# Nanobody variants against peptide methionine sulfoxide reductase

Target, peptide methionine sulfoxide reductase from Rhodobacterales: MTTAELQAFLAAFDALPLGAFTSLADGRKYAVIRQNLAAGKAQKLVARELGGGDYISLNLYRLASGARLKPCEMPAEKVVRFVLDLNVME

Starting nanobody, numbered sequentially along the chain: QWQLVESGGGLVQAGGSLRLSCTASGFTFSLYLMGWYRQTAGNEREWVAFIKRNGDTRYADSVKGRFTISRDNAKNTVYLQMNSLKPEDTAVYYCAAINTVNLGTLHWGQGTPVTVSS

All structures and outcomes below were predicted rather than measured, and may not reflect real binding.

## Trial 1: Thr100His

Thr100His, applied to the starting design, yielded a far looser predicted binder. In CDR3, Thr100 had rested against target Leu84 and Asp85 and hydrogen-bonded to the latter. The variant could not be placed reliably on the target, perhaps because an imidazole ring was too large for a site that suited threonine.

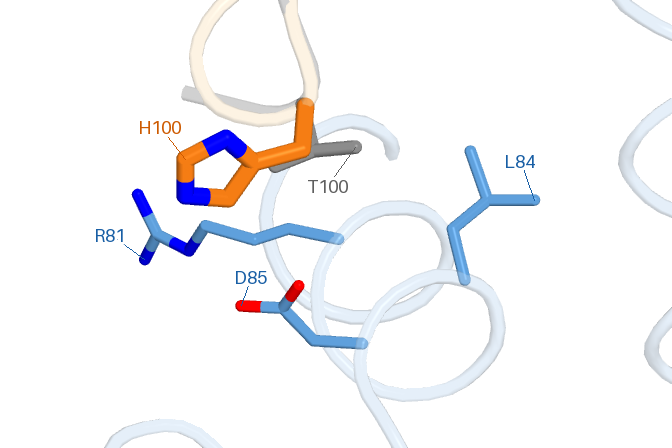
Thr100His, with the old side chain in gray, the new one in orange and target Arg81, Leu84 and Asp85 in blue. Each close-up shows one of several predicted models, with close polar atoms joined by dashes; only those that persist from model to model count as bonds in the text.

## Trial 2: Phe50Asn

Phe50Asn versus the running best gave a large advantage in predicted binding to the running best. The CDR2 ring had covered Ala8 on a target helix, and no dependable complex emerged with asparagine. A small polar amide was probably a poor partner for the alanine's methyl group.

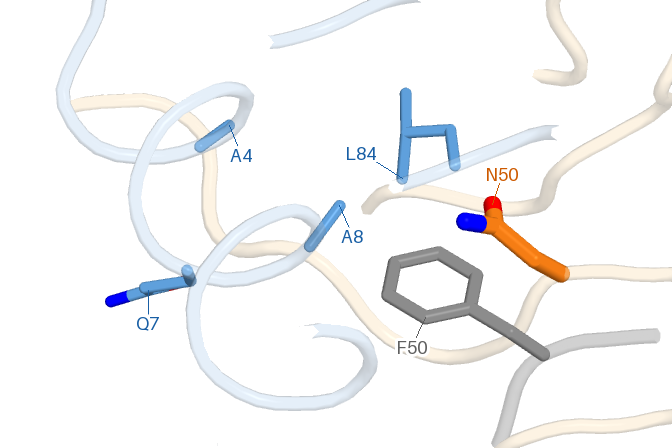
Phe50Asn beside target Ala4, Gln7, Ala8 and Leu84.

## Trial 3: Leu33Thr

The Leu33Thr variant showed greatly reduced predicted binding. Leu33 in CDR1 had made a hydrophobic contact with target Leu84. The shorter, more polar threonine may have been unable to sustain it, although the variant's position was too uncertain to tell.

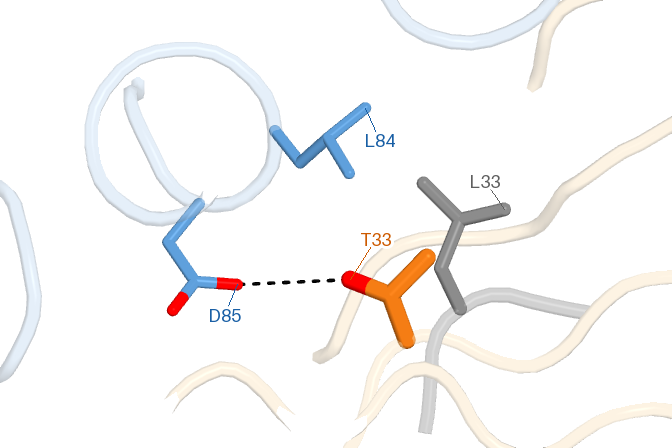
Leu33Thr with target Leu84 and Asp85.

## Trial 4: Leu33Phe

Given Leu33Phe, modelled binding dropped sharply. An aromatic ring replaced the side chain that had met target Leu84, and the binding mode became unclear. Because phenylalanine preserved hydrophobicity and still fared badly, leucine's size and shape appeared to matter as well.

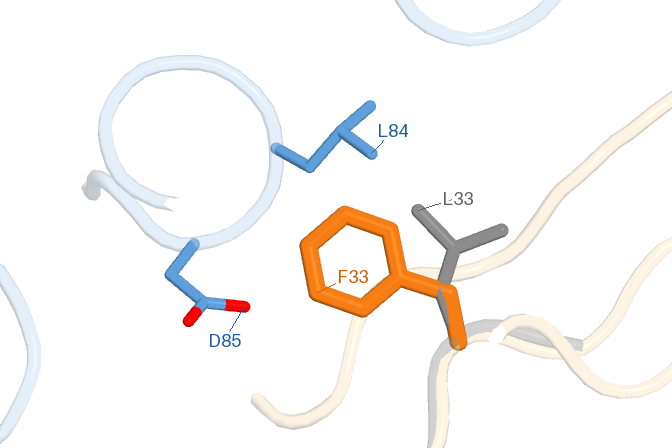
Leu33Phe overlaid on the earlier design's pose, near target Leu84 and Asp85.

## Trial 5: Leu106Val

For Leu106Val, predicted binding was higher, and the variant became the running best. Leu106 in CDR3 had only grazed target Thr2, Ala4 and Glu5, whereas valine settled against Thr2 and Glu5. The more compact, β-branched side chain seemed to fit better beside the target's N-terminus.

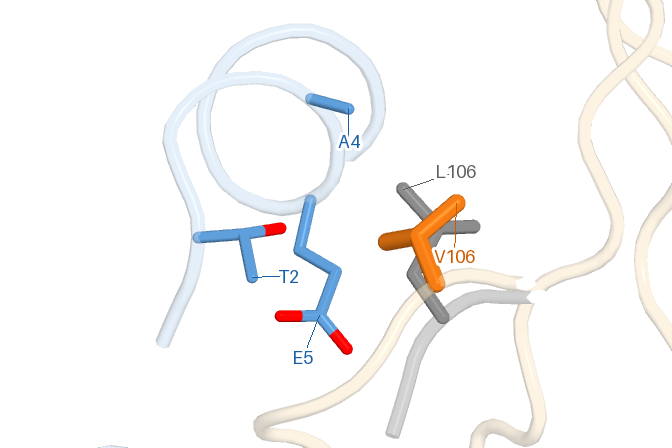
Leu106Val beside target Thr2, Ala4 and Glu5.

## Trial 6: Phe50Thr

Introducing Phe50Thr brought a steep decline in predicted binding. In the running best, Phe50 lay across target Ala8 and Ala12, but the threonine variant had no well-defined placement. As with asparagine, a small polar residue seemed ill suited to covering this nonpolar helix face.

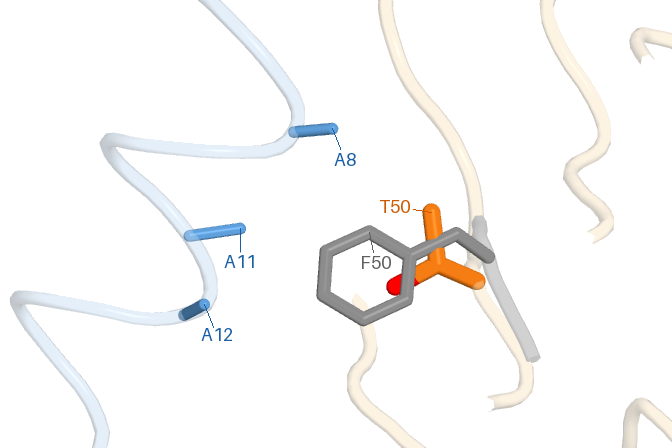
Phe50Thr with target Ala8, Ala11 and Ala12.

## Trial 7: Leu103Lys

Applied to the running best, Leu103Lys yielded a much looser binder in the prediction. Leu103 in CDR3 had nestled among target Glu5, Glu77 and Val80, and the lysine complex could not be modelled with confidence. Despite the acidic neighbours, the site probably rewarded nonpolar contact with the valine and the glutamate stems more than a positive charge.

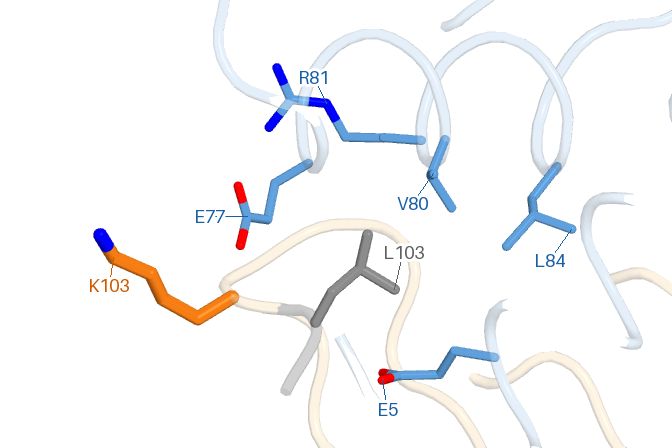
Leu103Lys overlaid on the earlier design's pose, among target Glu5, Glu77 and Val80.

## Trial 8: Phe50Tyr

Between Phe50Tyr and the running best, the advantage in computed binding went to the running best. Tyrosine kept the contacts with target Ala8 and Ala12, reached Ala11 and hydrogen-bonded to the Ala12 backbone. These gains did not explain the result; possibly, burying the hydroxyl cost more than its bond returned.

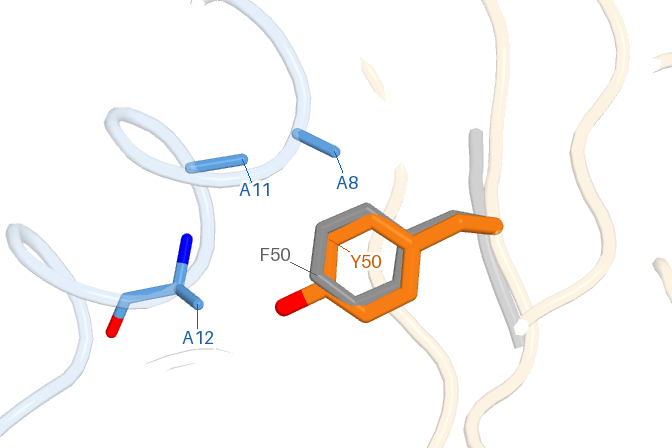
Phe50Tyr against target Ala8, Ala11 and Ala12.

## Trial 9: Thr100Ala and Leu103Gly

The variant carrying Thr100Ala and Leu103Gly showed severely reduced predicted binding. It lacked both the hydroxyl that had bonded to target Asp85 and the leucine that had met target Glu5, Glu77 and Val80, and its orientation was uncertain. Either truncation, or both, could have been responsible.

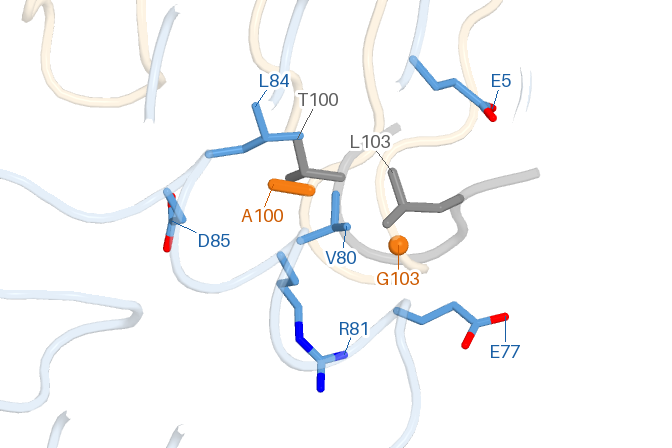
Thr100Ala and Leu103Gly with target Glu5, Glu77, Val80, Leu84 and Asp85.

## Trial 10: Ile98Leu

With Ile98Leu, predicted binding stayed about level, and the running best retained isoleucine. Both isomers contacted target Glu5 from CDR3. Elsewhere, binder Leu103 gained contact with target Ala76, while binder Arg53 came near the like charge of target Arg81. Hydrogen bonds from binder Lys52 to the target Leu86 backbone and from binder Thr100 to target Asp85 disappeared. Together, these shifts had little net effect.

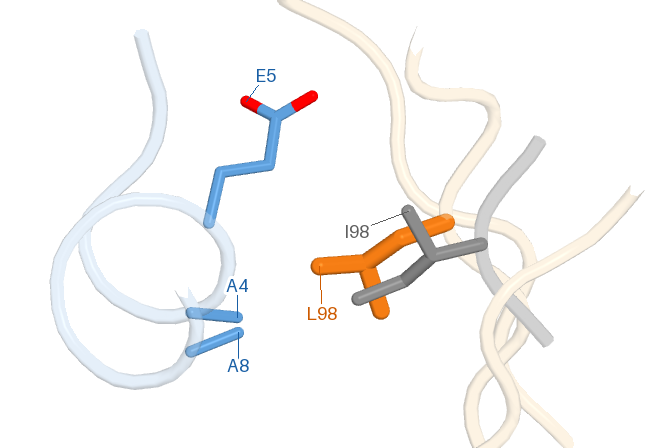
Ile98Leu beside target Ala4, Glu5 and Ala8.

## Trial 11: Leu103Val

For Leu103Val, modelled binding was lower. Valine still touched target Glu77 and Val80 but no longer reached Glu5. Its hydrophobic character apparently preserved part of the fit, while spanning the site seemed to require leucine's extra length.

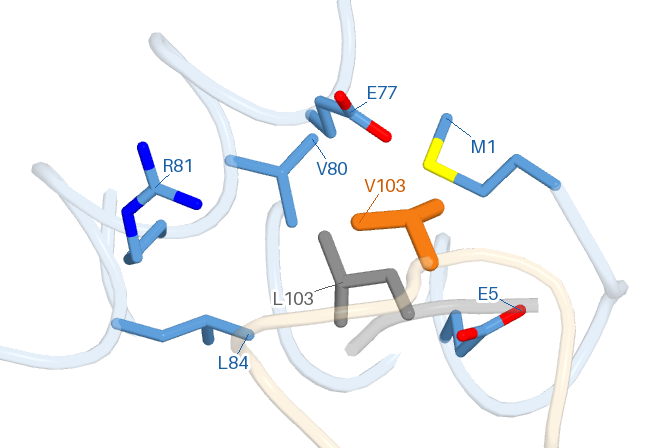
Leu103Val among target Glu5, Glu77 and Val80.

## Trial 12: Arg58Tyr

Introducing Arg58Tyr produced an improvement in predicted binding, and the edit was carried forward with Leu106Val. Arg58 in CDR2 had contacted only target Ala15, whereas tyrosine extended over Ala11, Ala12 and Ala15. A flat ring plausibly covered these methyl groups better than a flexible, charged chain. Binder Leu33 also gained contact with target Ala8, and binder Trp47 lost contact with target Gln7.

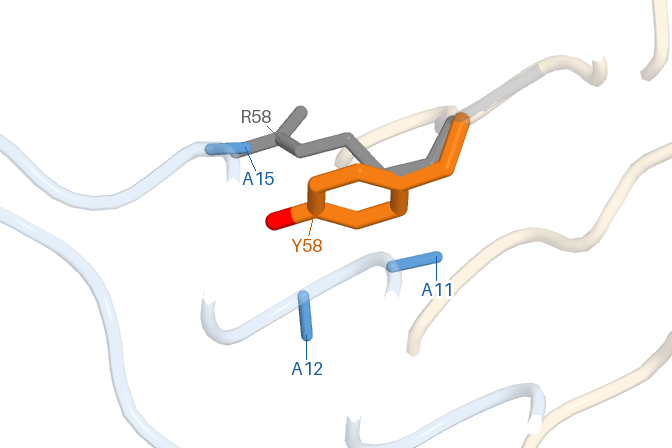
Arg58Tyr against target Ala11, Ala12 and Ala15.

## Trial 13: Gly104Leu

Gly104Leu yielded a binder predicted to be far looser than the running best. The backbone of Gly104 in CDR3 had hydrogen-bonded to target Glu5, and no trustworthy arrangement was found with leucine. A side chain here may have blocked that close approach or disfavored the loop's conformation.

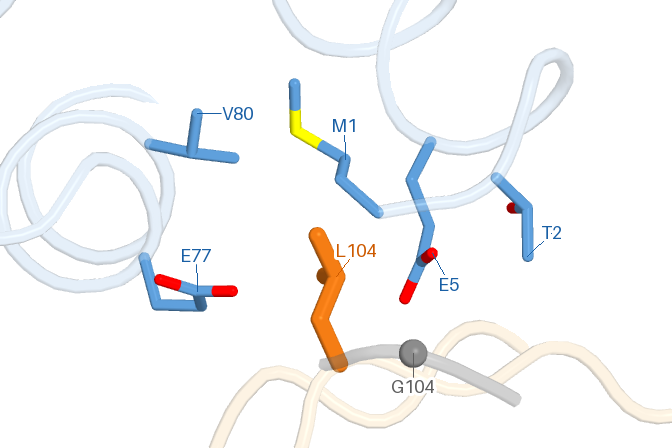
Gly104Leu overlaid on the earlier design's pose, near target Met1, Thr2 and Glu5.

## Trial 14: Leu103Lys

Leu103Lys, now set against the running best containing Tyr58, left that design far ahead in predicted binding. Lysine formed no lasting contact to replace those of leucine with target Glu5, Glu77 and Val80. Binder Gly104 lost its backbone bond to target Glu5, and binder Lys52 lost a hydrogen bond to the target Val83 backbone and contact with target Leu84. The disturbance thus appeared to spread beyond CDR3.

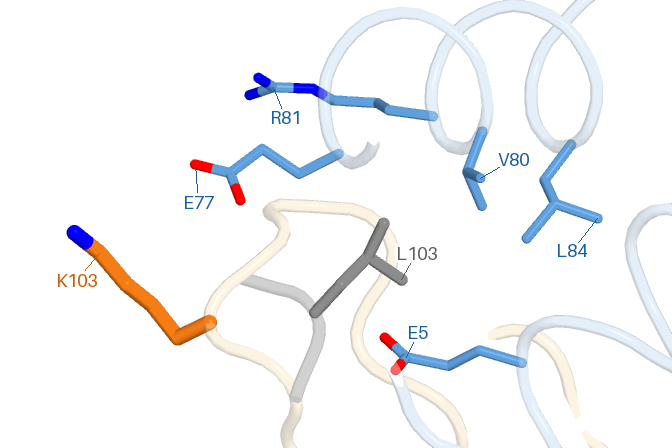
Leu103Lys with target Glu5, Glu77, Val80 and Leu84.

## Trial 15: Phe50Ile and Val101Phe

The variant combining Phe50Ile and Val101Phe showed improved predicted binding, and both edits entered the running best. Phe50 had touched target Ala8 and Ala11; isoleucine kept only Ala8 but remained wholly nonpolar. In CDR3, Val101 had scarcely reached target Arg81, whereas phenylalanine lay against it, a common pairing for aromatic rings.

Binder Trp47 regained contact with target Gln7 and binder Thr100 settled against target Asp85, while binder Lys52 lost its bond to the target Val83 backbone. Neither edit was tried alone, so the gain could not be assigned to one.

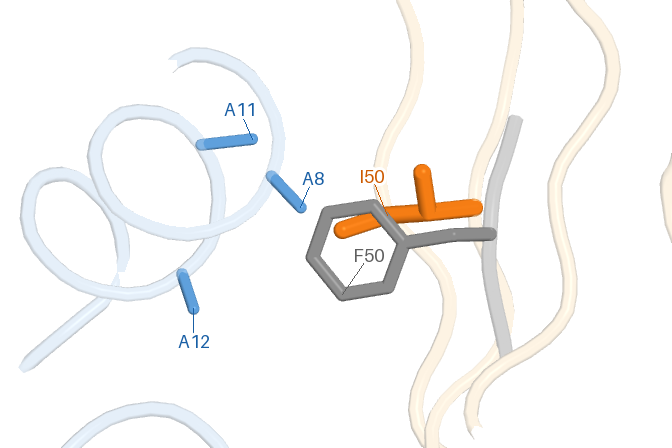
Phe50Ile with target Ala8, Ala11 and Ala12.

## Trial 16: Leu103Asp

Given Leu103Asp, computed binding dropped steeply. The variant had no credible position on the target. Aspartate removed the nonpolar surface that had met target Glu5, Glu77 and Val80, and its negative charge was probably repelled by the glutamates.

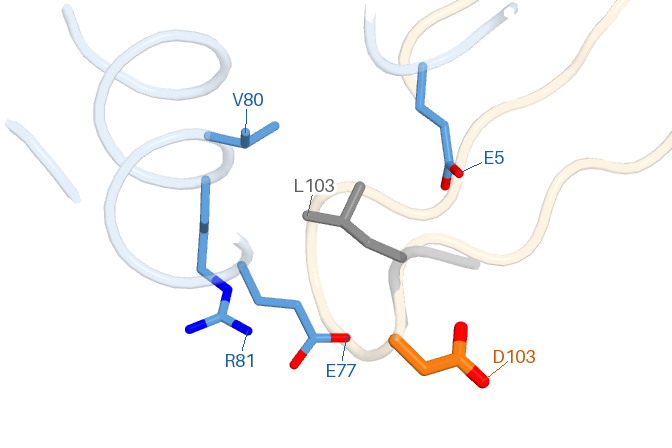
Leu103Asp overlaid on the earlier design's pose, among target Glu5, Glu77, Val80 and Arg81.

## Trial 17: Tyr58Arg

For the reversion Tyr58Arg, predicted binding was lower. Arginine maintained contact with target Ala11 and Ala15 but left Ala12 uncovered. This agreed with the forward edit and supported the inference that tyrosine helped by covering the alanine patch more fully.

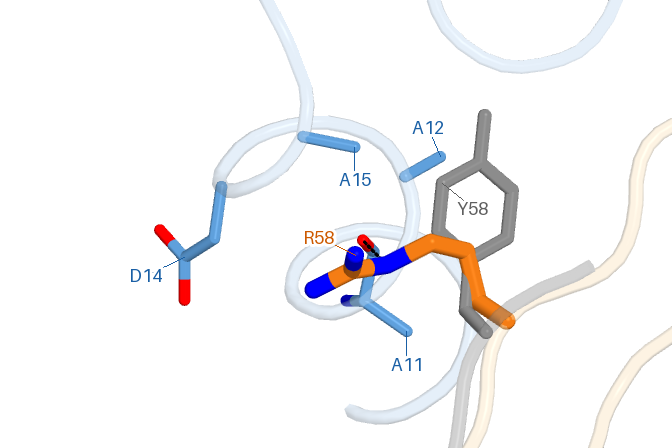
Tyr58Arg beside target Ala11, Ala12, Asp14 and Ala15.

## Trial 18: Leu103Phe and Gly104Pro

Introducing Leu103Phe with Gly104Pro led to a large decline in predicted binding. The original pair had engaged target Glu5, Glu77 and Val80, whereas the variant's interface was unresolved. Phenylalanine may have crowded the site, and proline restricts the backbone and lacks an amide hydrogen to donate to target Glu5. Their effects could not be separated.

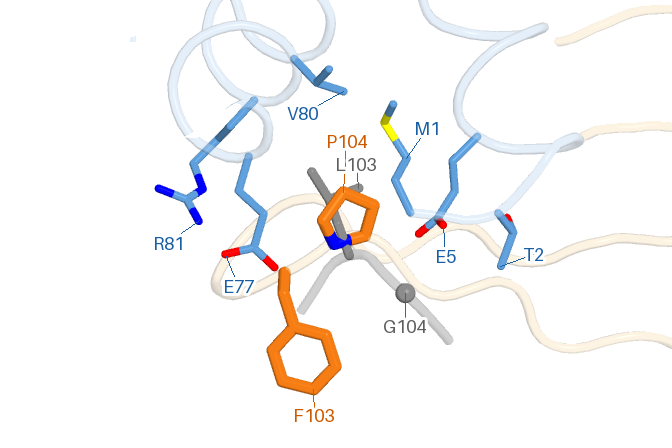
Leu103Phe and Gly104Pro overlaid on the earlier design's pose, near target Thr2, Glu5, Glu77 and Val80.

## Trial 19: Lys52Ile

Lys52Ile, applied to the running best, yielded a much looser modelled binder. Lys52 in CDR2 had hydrogen-bonded to the backbone of target Leu86, whereas isoleucine merely brushed target Leu84. Binder Asn54 also stopped packing against target Asn87, and binder Thr100 lost both its hydrogen bond and its packing with target Asp85. Lysine's long, amine-tipped chain may have helped hold this whole edge in place.

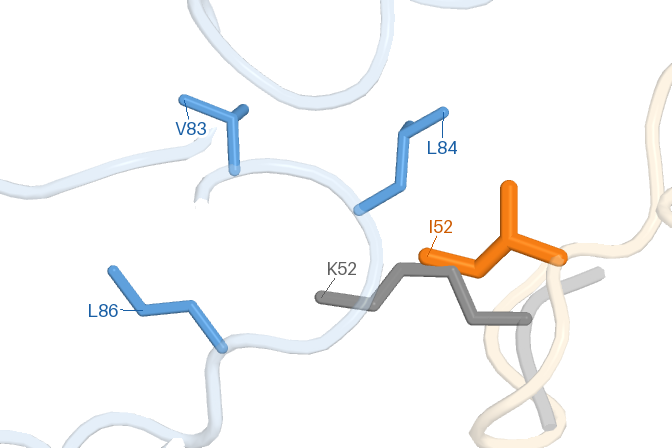
Lys52Ile beside target Val83, Leu84 and Leu86.

## Phe50Ile, Arg58Tyr, Val101Phe and Leu106Val combined

The best design overall carried these four edits. Its predicted binding was far better than that of the starting nanobody, and its interface was modelled with confidence.

Final sequence: QWQLVESGGGLVQAGGSLRLSCTASGFTFSLYLMGWYRQTAGNEREWVAIIKRNGDTYYADSVKGRFTISRDNAKNTVYLQMNSLKPEDTAVYYCAAINTFNLGTVHWGQGTPVTVSS

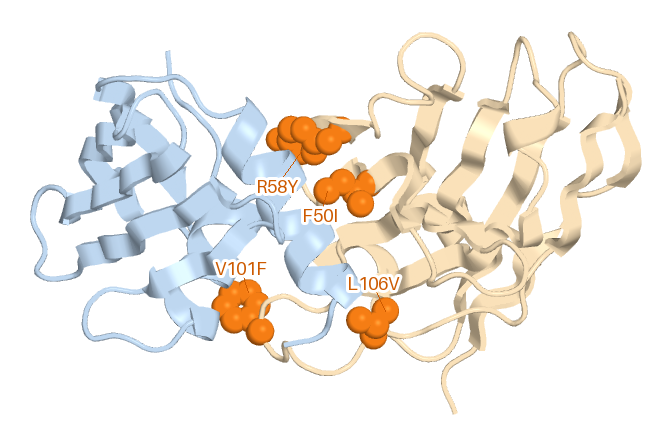
The final complex, with the target in pale blue, the binder in pale orange and the side chains that differ from the start as orange spheres.

## What the predictions favored

Along the target's alanine-rich helix, the predictions favored nonpolar cover: tyrosine at binder position 58 over target Ala11, Ala12 and Ala15, and a hydrophobic residue at binder position 50 over target Ala8. Phenylalanine served there, as did isoleucine alongside Val101Phe.

Around target Glu5, they favored a closely fitted CDR3, with Leu103 bridging to target Glu77 and Val80, Gly104 supplying a backbone hydrogen bond and a compact Val106 beside target Thr2. Binder position 98 accepted isoleucine or leucine.

From target Arg81 to Asn87, the preferred binder combined packing by Leu33 and Phe101 with hydrogen bonds from Lys52 and Thr100. Its Arg53 salt bridge to target Asp85, its Asn54 bond to target Asn87 and its framework contacts through Tyr37, Trp47 and Trp108 were present but never tested by direct edits.

In the binder, the predictions argued against polar groups at position 50, charged or shorter residues at 103, threonine or phenylalanine at 33, leucine at 104, histidine at 100 and isoleucine at 52.